Q: The target is a DUF45 domain-containing protein, with this sequence: MASSEALRVYAAEDALENSSPTRALSMNDARAWITTIAENEDLDPPALVRHKMSSDLLGLAFSDEWCIAVRKAKPTQLLLLHELAHLACANKGHGAEFQRQLVEYVRKYVSITHAAELAQLLK

The starting minibinder is: MEELEEKLRDLKADFRKLLESGGKDSKKIHKIIKKAESIIEEIENMPDDSEEKKKIKRKWERFLSEVMTFIIEKHQRQ

Predicted complex (target, then binder):
């Protein structure tokens, strides 16, 4: 069962994507975009792979293998940043550190408006 | 196409050796994933659209899927 913090993050992300959708990127564009972001953030670029997973999941981050897996052929920018934030944080939780990192990535790499909306939704 | 088949055989052998030693070297798994990812992209960018291109791409994609299945199952056990 997901933690209350995880459920709050998922609900905020769903609300954001419903009101102000982020771009859906092809796997090639997603890899290029994530590589650019990782380098700008002084992170090794993770591998990004499309793979089957449980229907209630859209993505997974594997810190040990430094890899992101996504279920759909065209992951959204928000999903990609969500998984990258997990890699950037030292743990897989959805607490304050993760939330700050996610909002900052959305601000830098999507828009100030999206980030403000996400921050409000997370309250 | 023969070069891509040879590279696939070599990378499969690397993965098999890693599994025989317990599958714990996550950095080597990362390198295998990145190599397969790069080769699949290289194949996709080839200008021809032959059945040979499609067959070799499917072989590489199946291999990458096998590696990803391994790390997902490994993660679930932790």
């Amino acid at each position: 069962m997901a933690s209350s913090e995880a459920l709050r993050v998922y609900a905020a992300e769903d609300a954001l994507e419903n009101s102000s959708p982020t771009r859906a990127l092809s796997m090639n564009d997603a890899r290029a975009w994530i590589t650019t972001i990782a380098e700008n953030e002084d992170l090794d670029p993770p591998a990004l792979v499309r793979h089957k997973m449980s229907s209630d999941l859209l993505g997974l981050a594997f810190s040990d293998e430094w890899c992101i897996a996504v279920r759909k052929a065209k992951p959204t920018q928000l999903l990609l940043l969500h998984e990258l934030a997990h890699l950037a944080c030292a743990n897989k939780g959805h607490g304050a550190e993760f939330q700050r990192q996610l909002v900052e990535y959305v601000r830098k790499y999507v828009s100030i408006t999206h980030a403000a909306e996400l921050a409000q939704l997370l309250k | 196409m023969e070069e891509l088949e040879e590279k696939l055989r070599d990378l499969k052998a690397d993965f098999r050796k890693l599994l025989e030693s317990g599958g714990k070297d996550s950095k080597k798994i990362h390198k295998i994933i990145k190599k397969a990812e790069s080769i699949i992209e290289e194949i996709e960018n080839m200008p021809d659209d032959s059945e040979e291109k499609k067959k070799i791409k499917r072989k590489w994609e199946r291999f990458l899927s096998e590696v990803m299945t391994f790390i997902i199952e490994k993660h679930q056990r932790q």

A: Every structure and outcome here is computed, and none is confirmed by experiment.

Q: Tell me if the binder swap I71V compromises binding.

A: No, predicted binding is intact. On the binder's third helix, I71 rests against target F62 and E65, and the smaller valine reaches both. With nothing gained, the starting design remains the reference, the best design so far and the basis for the next candidate.

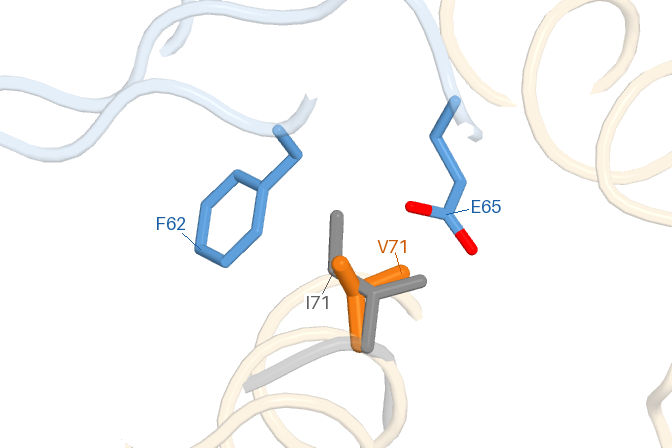
I71V beside target F62 and E65, with the old side chain in gray, the new one in orange and target residues in blue. Each close-up shows one of several predicted models, with close polar atoms joined by dashes; the text follows the consensus of the predictions, so the two can differ.

Q: Quick sanity check on S26G: gain, loss, or wash?

A: A predicted gain. S26, on the second helix, lies against target D64 and E65 and hydrogen-bonds to E65, whereas glycine only grazes them. Meanwhile, binder H30 picks up target P46, and binder E37 picks up target V49. Removing the side chain may let the helix settle more favorably. S26G joins the reference.

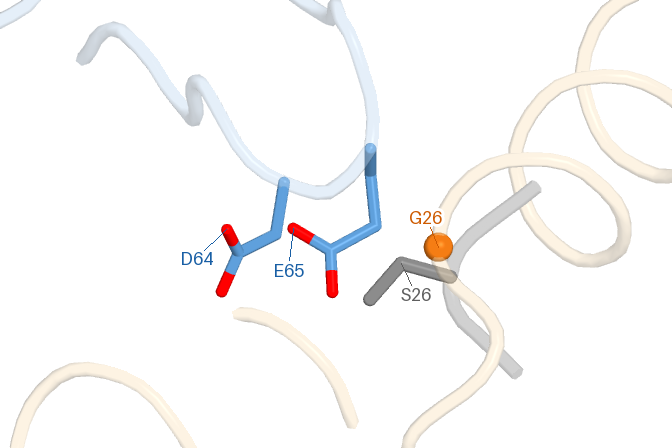
S26G beside target D64 and E65.

Q: I only have budget for candidates that improve binding. Does I71D qualify?

A: It doesn't; predicted binding drops sharply. Isoleucine leans on target F62 and E65, but the aspartate candidate has no reliable placement, so its contacts can't be read. A negative charge probably sits poorly between an aromatic ring and another acid.

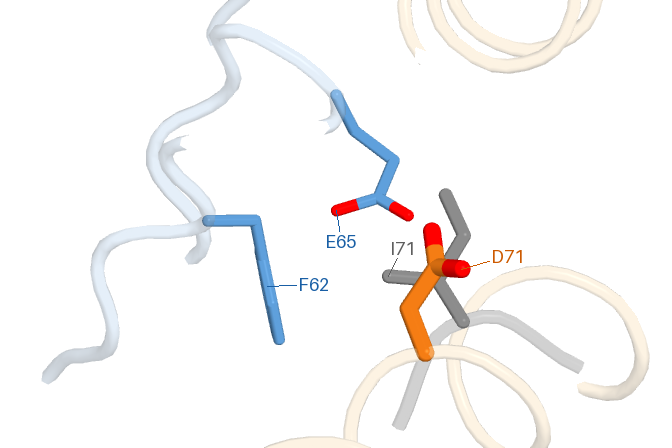
I71D with target F62 and E65.

Q: Tell me if G26A compromises binding.

A: Yes, modelled binding is compromised. Alanine restores closer contact with target D64 and E65, but binder H30 loses target P46 and binder E37 loses target V49. Those are the contacts that arrive with glycine, which suggests that even a methyl group here holds the helix away. G26 stays.

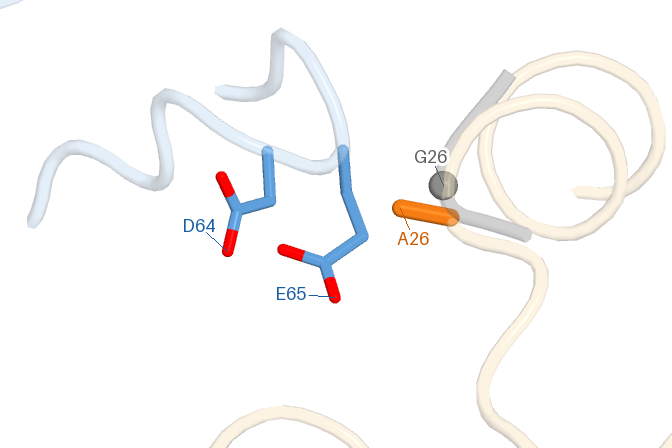
G26A next to target D64 and E65.

Q: Quick check on S65A: gain, loss, or wash?

A: A wash in the predictions. Binder S65, on the third helix, only brushes target H51, and alanine does the same. The hydroxyl seems to contribute little, and the reference is unchanged.

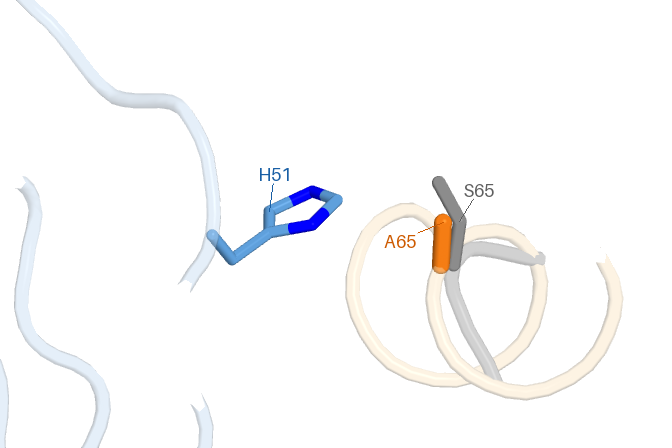
S65A near target H51.

Q: Does S65H together with I71N earn a place in my budget?

A: It doesn't; expected binding falls steeply. Histidine makes fuller contact with target H51 than serine does, but asparagine loses target F62 and keeps only E65. Binder E37 also loses target V49. A polar group replacing the hydrophobic partner of F62 is a plausible cause, in line with I71D, though neither swap is tested alone.

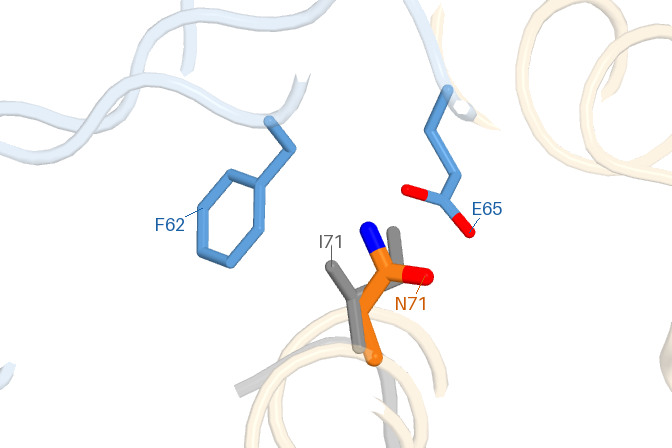
I71N with target F62 and E65.

Q: Tell me if I33L plus K34M compromises binding.

A: It doesn't; the pair is predicted to strengthen it. Both sit on the second helix. Leucine touches target A47 and C67, as isoleucine does, and methionine takes over lysine's contact with A47. Binder E37 loses target V49, so the contacts don't explain the gain. A better hydrophobic fit around A47 is possible, but neither swap can take the credit alone. Both enter the reference.

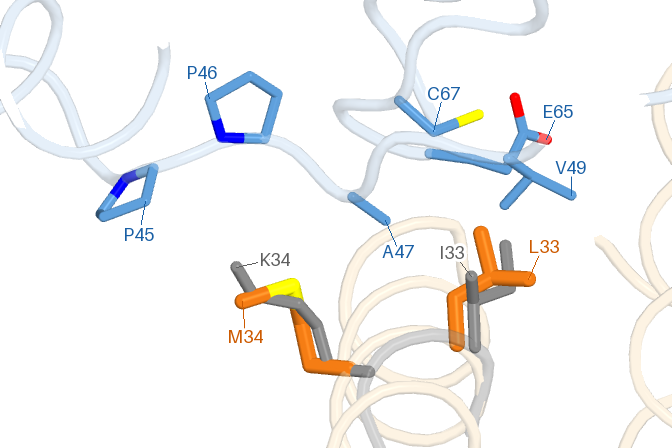
I33L and K34M among target P45, P46, A47, V49, E65 and C67.

Q: And I71V on this new reference: gain, loss, or wash?

A: Again a computed wash. Valine keeps isoleucine's contacts with target F62 and E65. Binder H30 loses its contact with target P46 and its hydrogen bonds to the backbone of target E65 and W66, at no evident cost. I71 stays.

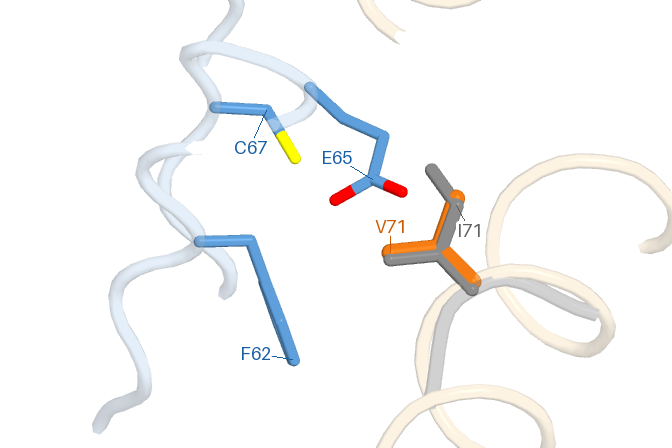
I71V beside target F62, E65 and C67.

Q: I can only pay for improvements. Does M68R with H75T qualify?

A: It doesn't; predicted binding is far weaker. On the reference's third helix, M68 nestles against target V49, H51 and C67, while H75 meets target F62 and D64 and hydrogen-bonds to E65. The candidate can't be placed with confidence. Burying arginine's charge could be costly, as could losing histidine's reach, and the two effects can't be separated.

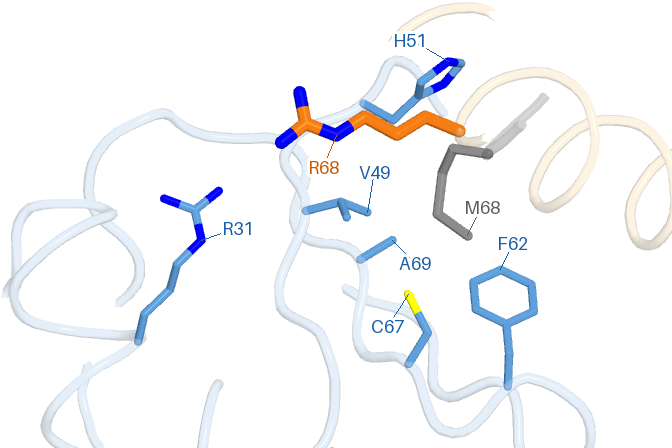
M68R with target R31, V49, H51, F62, C67 and A69.

Q: Tell me if G26Y with I29T compromises binding.

A: Yes, severely, according to the prediction. Tyrosine presses on target D64 and E65, which glycine hardly reaches, and threonine keeps the contact that binder I29 makes with E65 from one helical turn away. No lost contact explains the drop. Crowding at position 26 would fit the serine and alanine results, but the smaller, more polar threonine may also contribute.

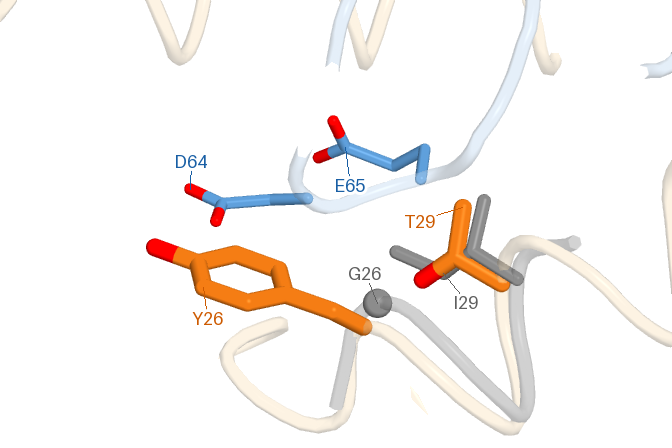
G26Y and I29T beside target D64 and E65.

Q: Quick sanity check on E37D: gain, loss, or wash?

A: A predicted loss. Binder E37, on the second helix, forms a salt bridge with target R31, touches A47 and L48, and hydrogen-bonds to the L48 backbone. Aspartate keeps both polar links, but rests on R31 and A47 and no longer against L48. Binder T69 also loses its hydrogen bond to target H51. Holding those links with a shorter side chain may shift the binder unfavorably.

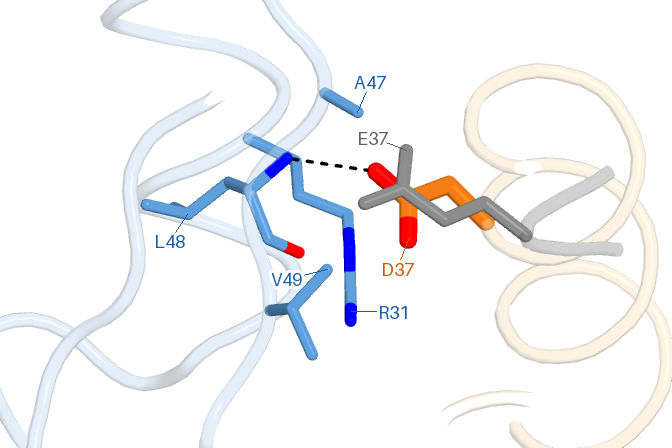
E37D with target R31, A47, L48 and V49.

Q: Does E37R qualify for my budget?

A: It doesn't; modelled binding is flat. Arginine gives up the salt bridge and the backbone hydrogen bond, and lies against target R31, positive charge near positive charge. That this is tolerated suggests glutamate's polar links bring little net benefit. The reference keeps E37.

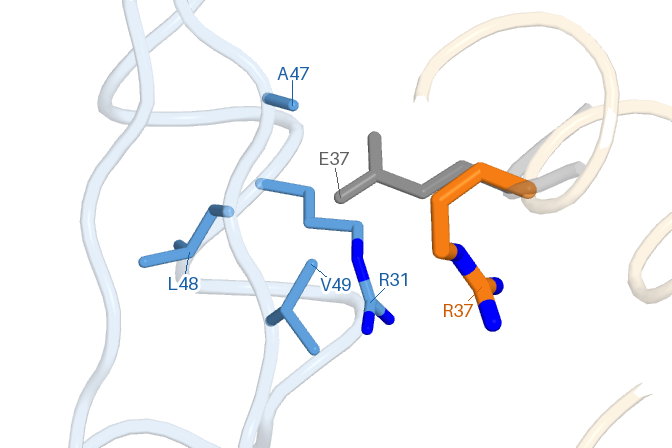
E37R with target R31, A47, L48 and V49.

Q: Tell me if S65Q compromises binding.

A: No, binding is expected to hold. Where serine skims target H51, glutamine lies against it and hydrogen-bonds both to it and to the backbone of target R50. The added bonds bring no clear gain, perhaps because they only replace bonds to water. The swap isn't carried forward.

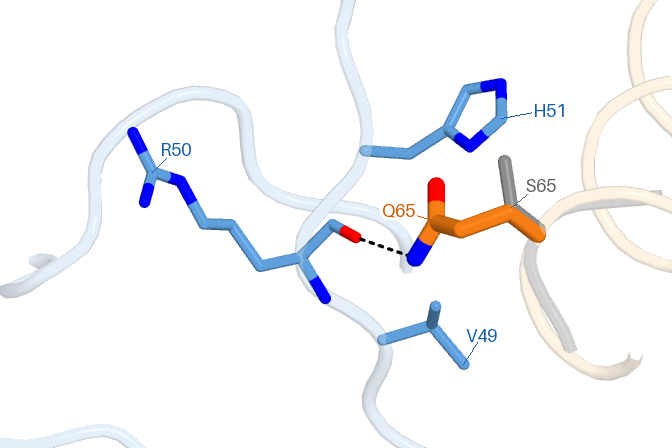
S65Q near target V49, R50 and H51.

Q: What about L4F: gain, loss, or wash?

A: A predicted wash. Position 4 is on the binder's first helix, where neither leucine nor phenylalanine makes lasting contact with the target. L4 stays.

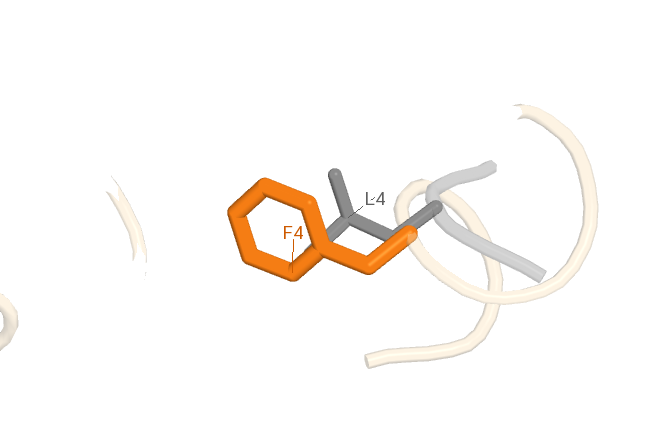
L4F, with no target residue close enough to be drawn.

Q: My budget is for better binders only. Does I71L qualify?

A: It doesn't; computed binding goes down. Leucine still touches target F62 and E65, but the neighboring binder residue I72 loses target L60 and F62. Isoleucine and the tolerated valine both branch close to the backbone, while leucine branches farther out, so its shape may disturb the packing next door.

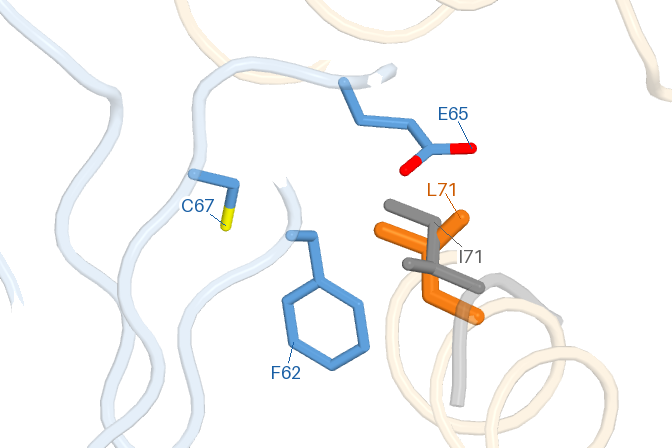
I71L beside target F62, E65 and C67.

Q: Tell me if M68W compromises binding.

A: Yes, the predicted loss is large. Tryptophan keeps methionine's contacts with target V49 and C67 but trades target H51 for target I68. Binder E37 also loses its hold on target A47 and L48, including the backbone hydrogen bond. The rigid double ring is probably too bulky for a space that flexible methionine fits.

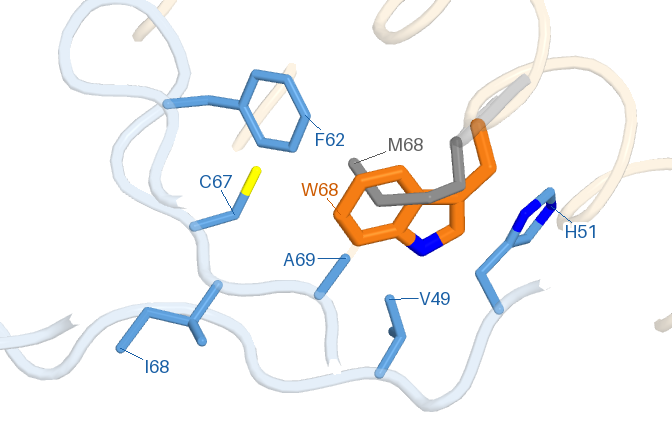
M68W among target V49, H51, F62, C67, I68 and A69.

Q: Quick check on E37I: gain, loss, or wash?

A: A modelled gain. Isoleucine gives up glutamate's salt bridge with target R31 and its links to L48, and rests against R31 and A47. Binder E41 now forms a salt bridge with R31, and binder I71 gains target C67. Position 37 seems to profit from hydrophobic contact while an acid one turn along pairs with the charge. That fits the flat arginine result and the failure of aspartate's polar links to prevent a loss. E37I joins the reference.

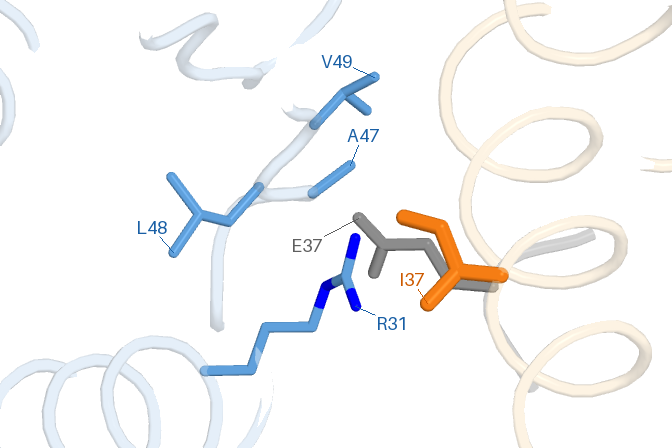
E37I with target R31, A47, L48 and V49.

Q: Does S65A combined with I71V make the budget?

A: It doesn't; predicted binding is level. Alanine, like serine, scarcely meets target H51. Valine holds target F62 and E65 but loses isoleucine's contact with C67. Each swap is neutral alone on earlier references, and together they leave this one in place.

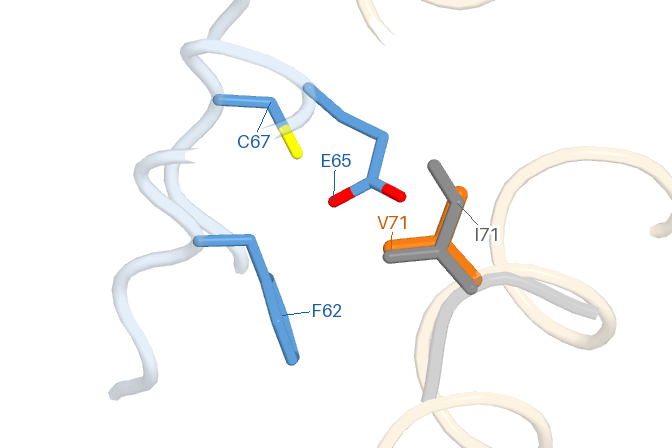
I71V next to target F62, E65 and C67.

Q: Tell me if E44Q compromises binding.

A: No, modelled binding is intact. Neither glutamate nor glutamine at this second-helix position engages the target steadily, so the charge appears to matter little. E44 stays.

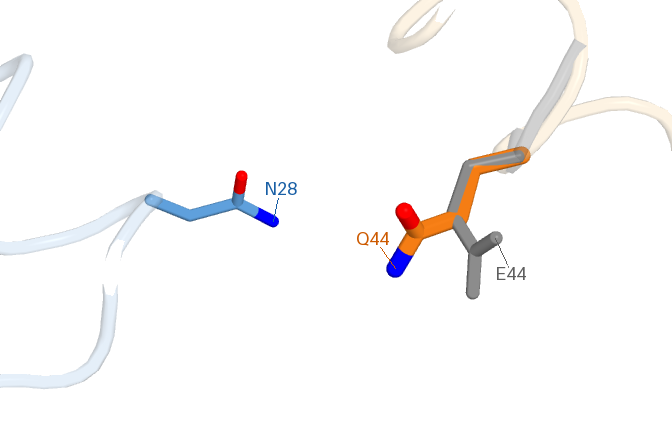
E44Q with target N28.

Q: Which design comes out best overall?

A: The reference carrying S26G, I33L, K34M and E37I. It is predicted to bind far better than the starting design, and its interface is modelled with confidence.

Its sequence is: MEELEEKLRDLKADFRKLLESGGKDGKKIHKILMKAISIIEEIENMPDDSEEKKKIKRKWERFLSEVMTFIIEKHQRQ

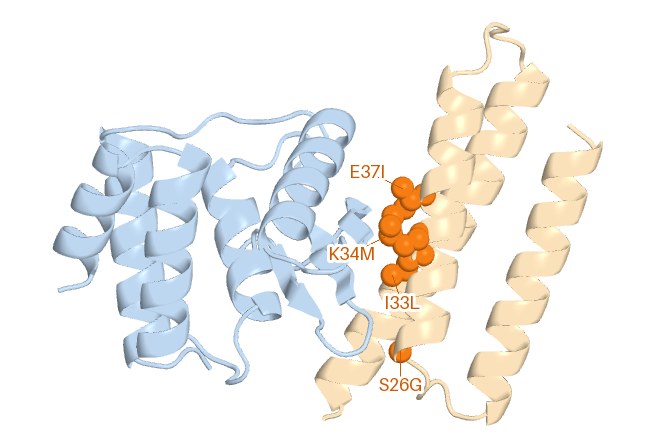
The whole final complex, with the target in pale blue, the binder in pale orange and the side chains that differ from the start as orange spheres.

Q: So what does this target want from a binder?

A: The predictions favor two helices laying well-fitted hydrophobic side chains across the target's strands. On the third helix, binder M68 reaches target V49, H51, F62, C67 and A69, with binder L64 on target V49 and binder I72 on target H51, L60 and F62. Binder position 71 does best with isoleucine or valine against F62. On the second helix, the favored set is glycine at 26, leucine and methionine together at 33 and 34 over target A47, and isoleucine at 37.

Polar contacts surround that patch. Binder E41 pairs with target R31, binder K74 and H75 engage target E65, binder T69 hydrogen-bonds to target H51, and binder H30 bonds to the backbone of target E65 and W66. None of these binder residues is swapped alone, so their individual worth is uncertain.

The predictions disfavor aspartate or leucine at binder position 71, tryptophan at 68, aspartate at 37 and even small side chains at 26. Arginine at 68, asparagine at 71 and tyrosine at 26 are suspect too, though each appears only in a paired swap. The single swaps at 4, 44 and 65 offer no predicted benefit, even when they add hydrogen bonds.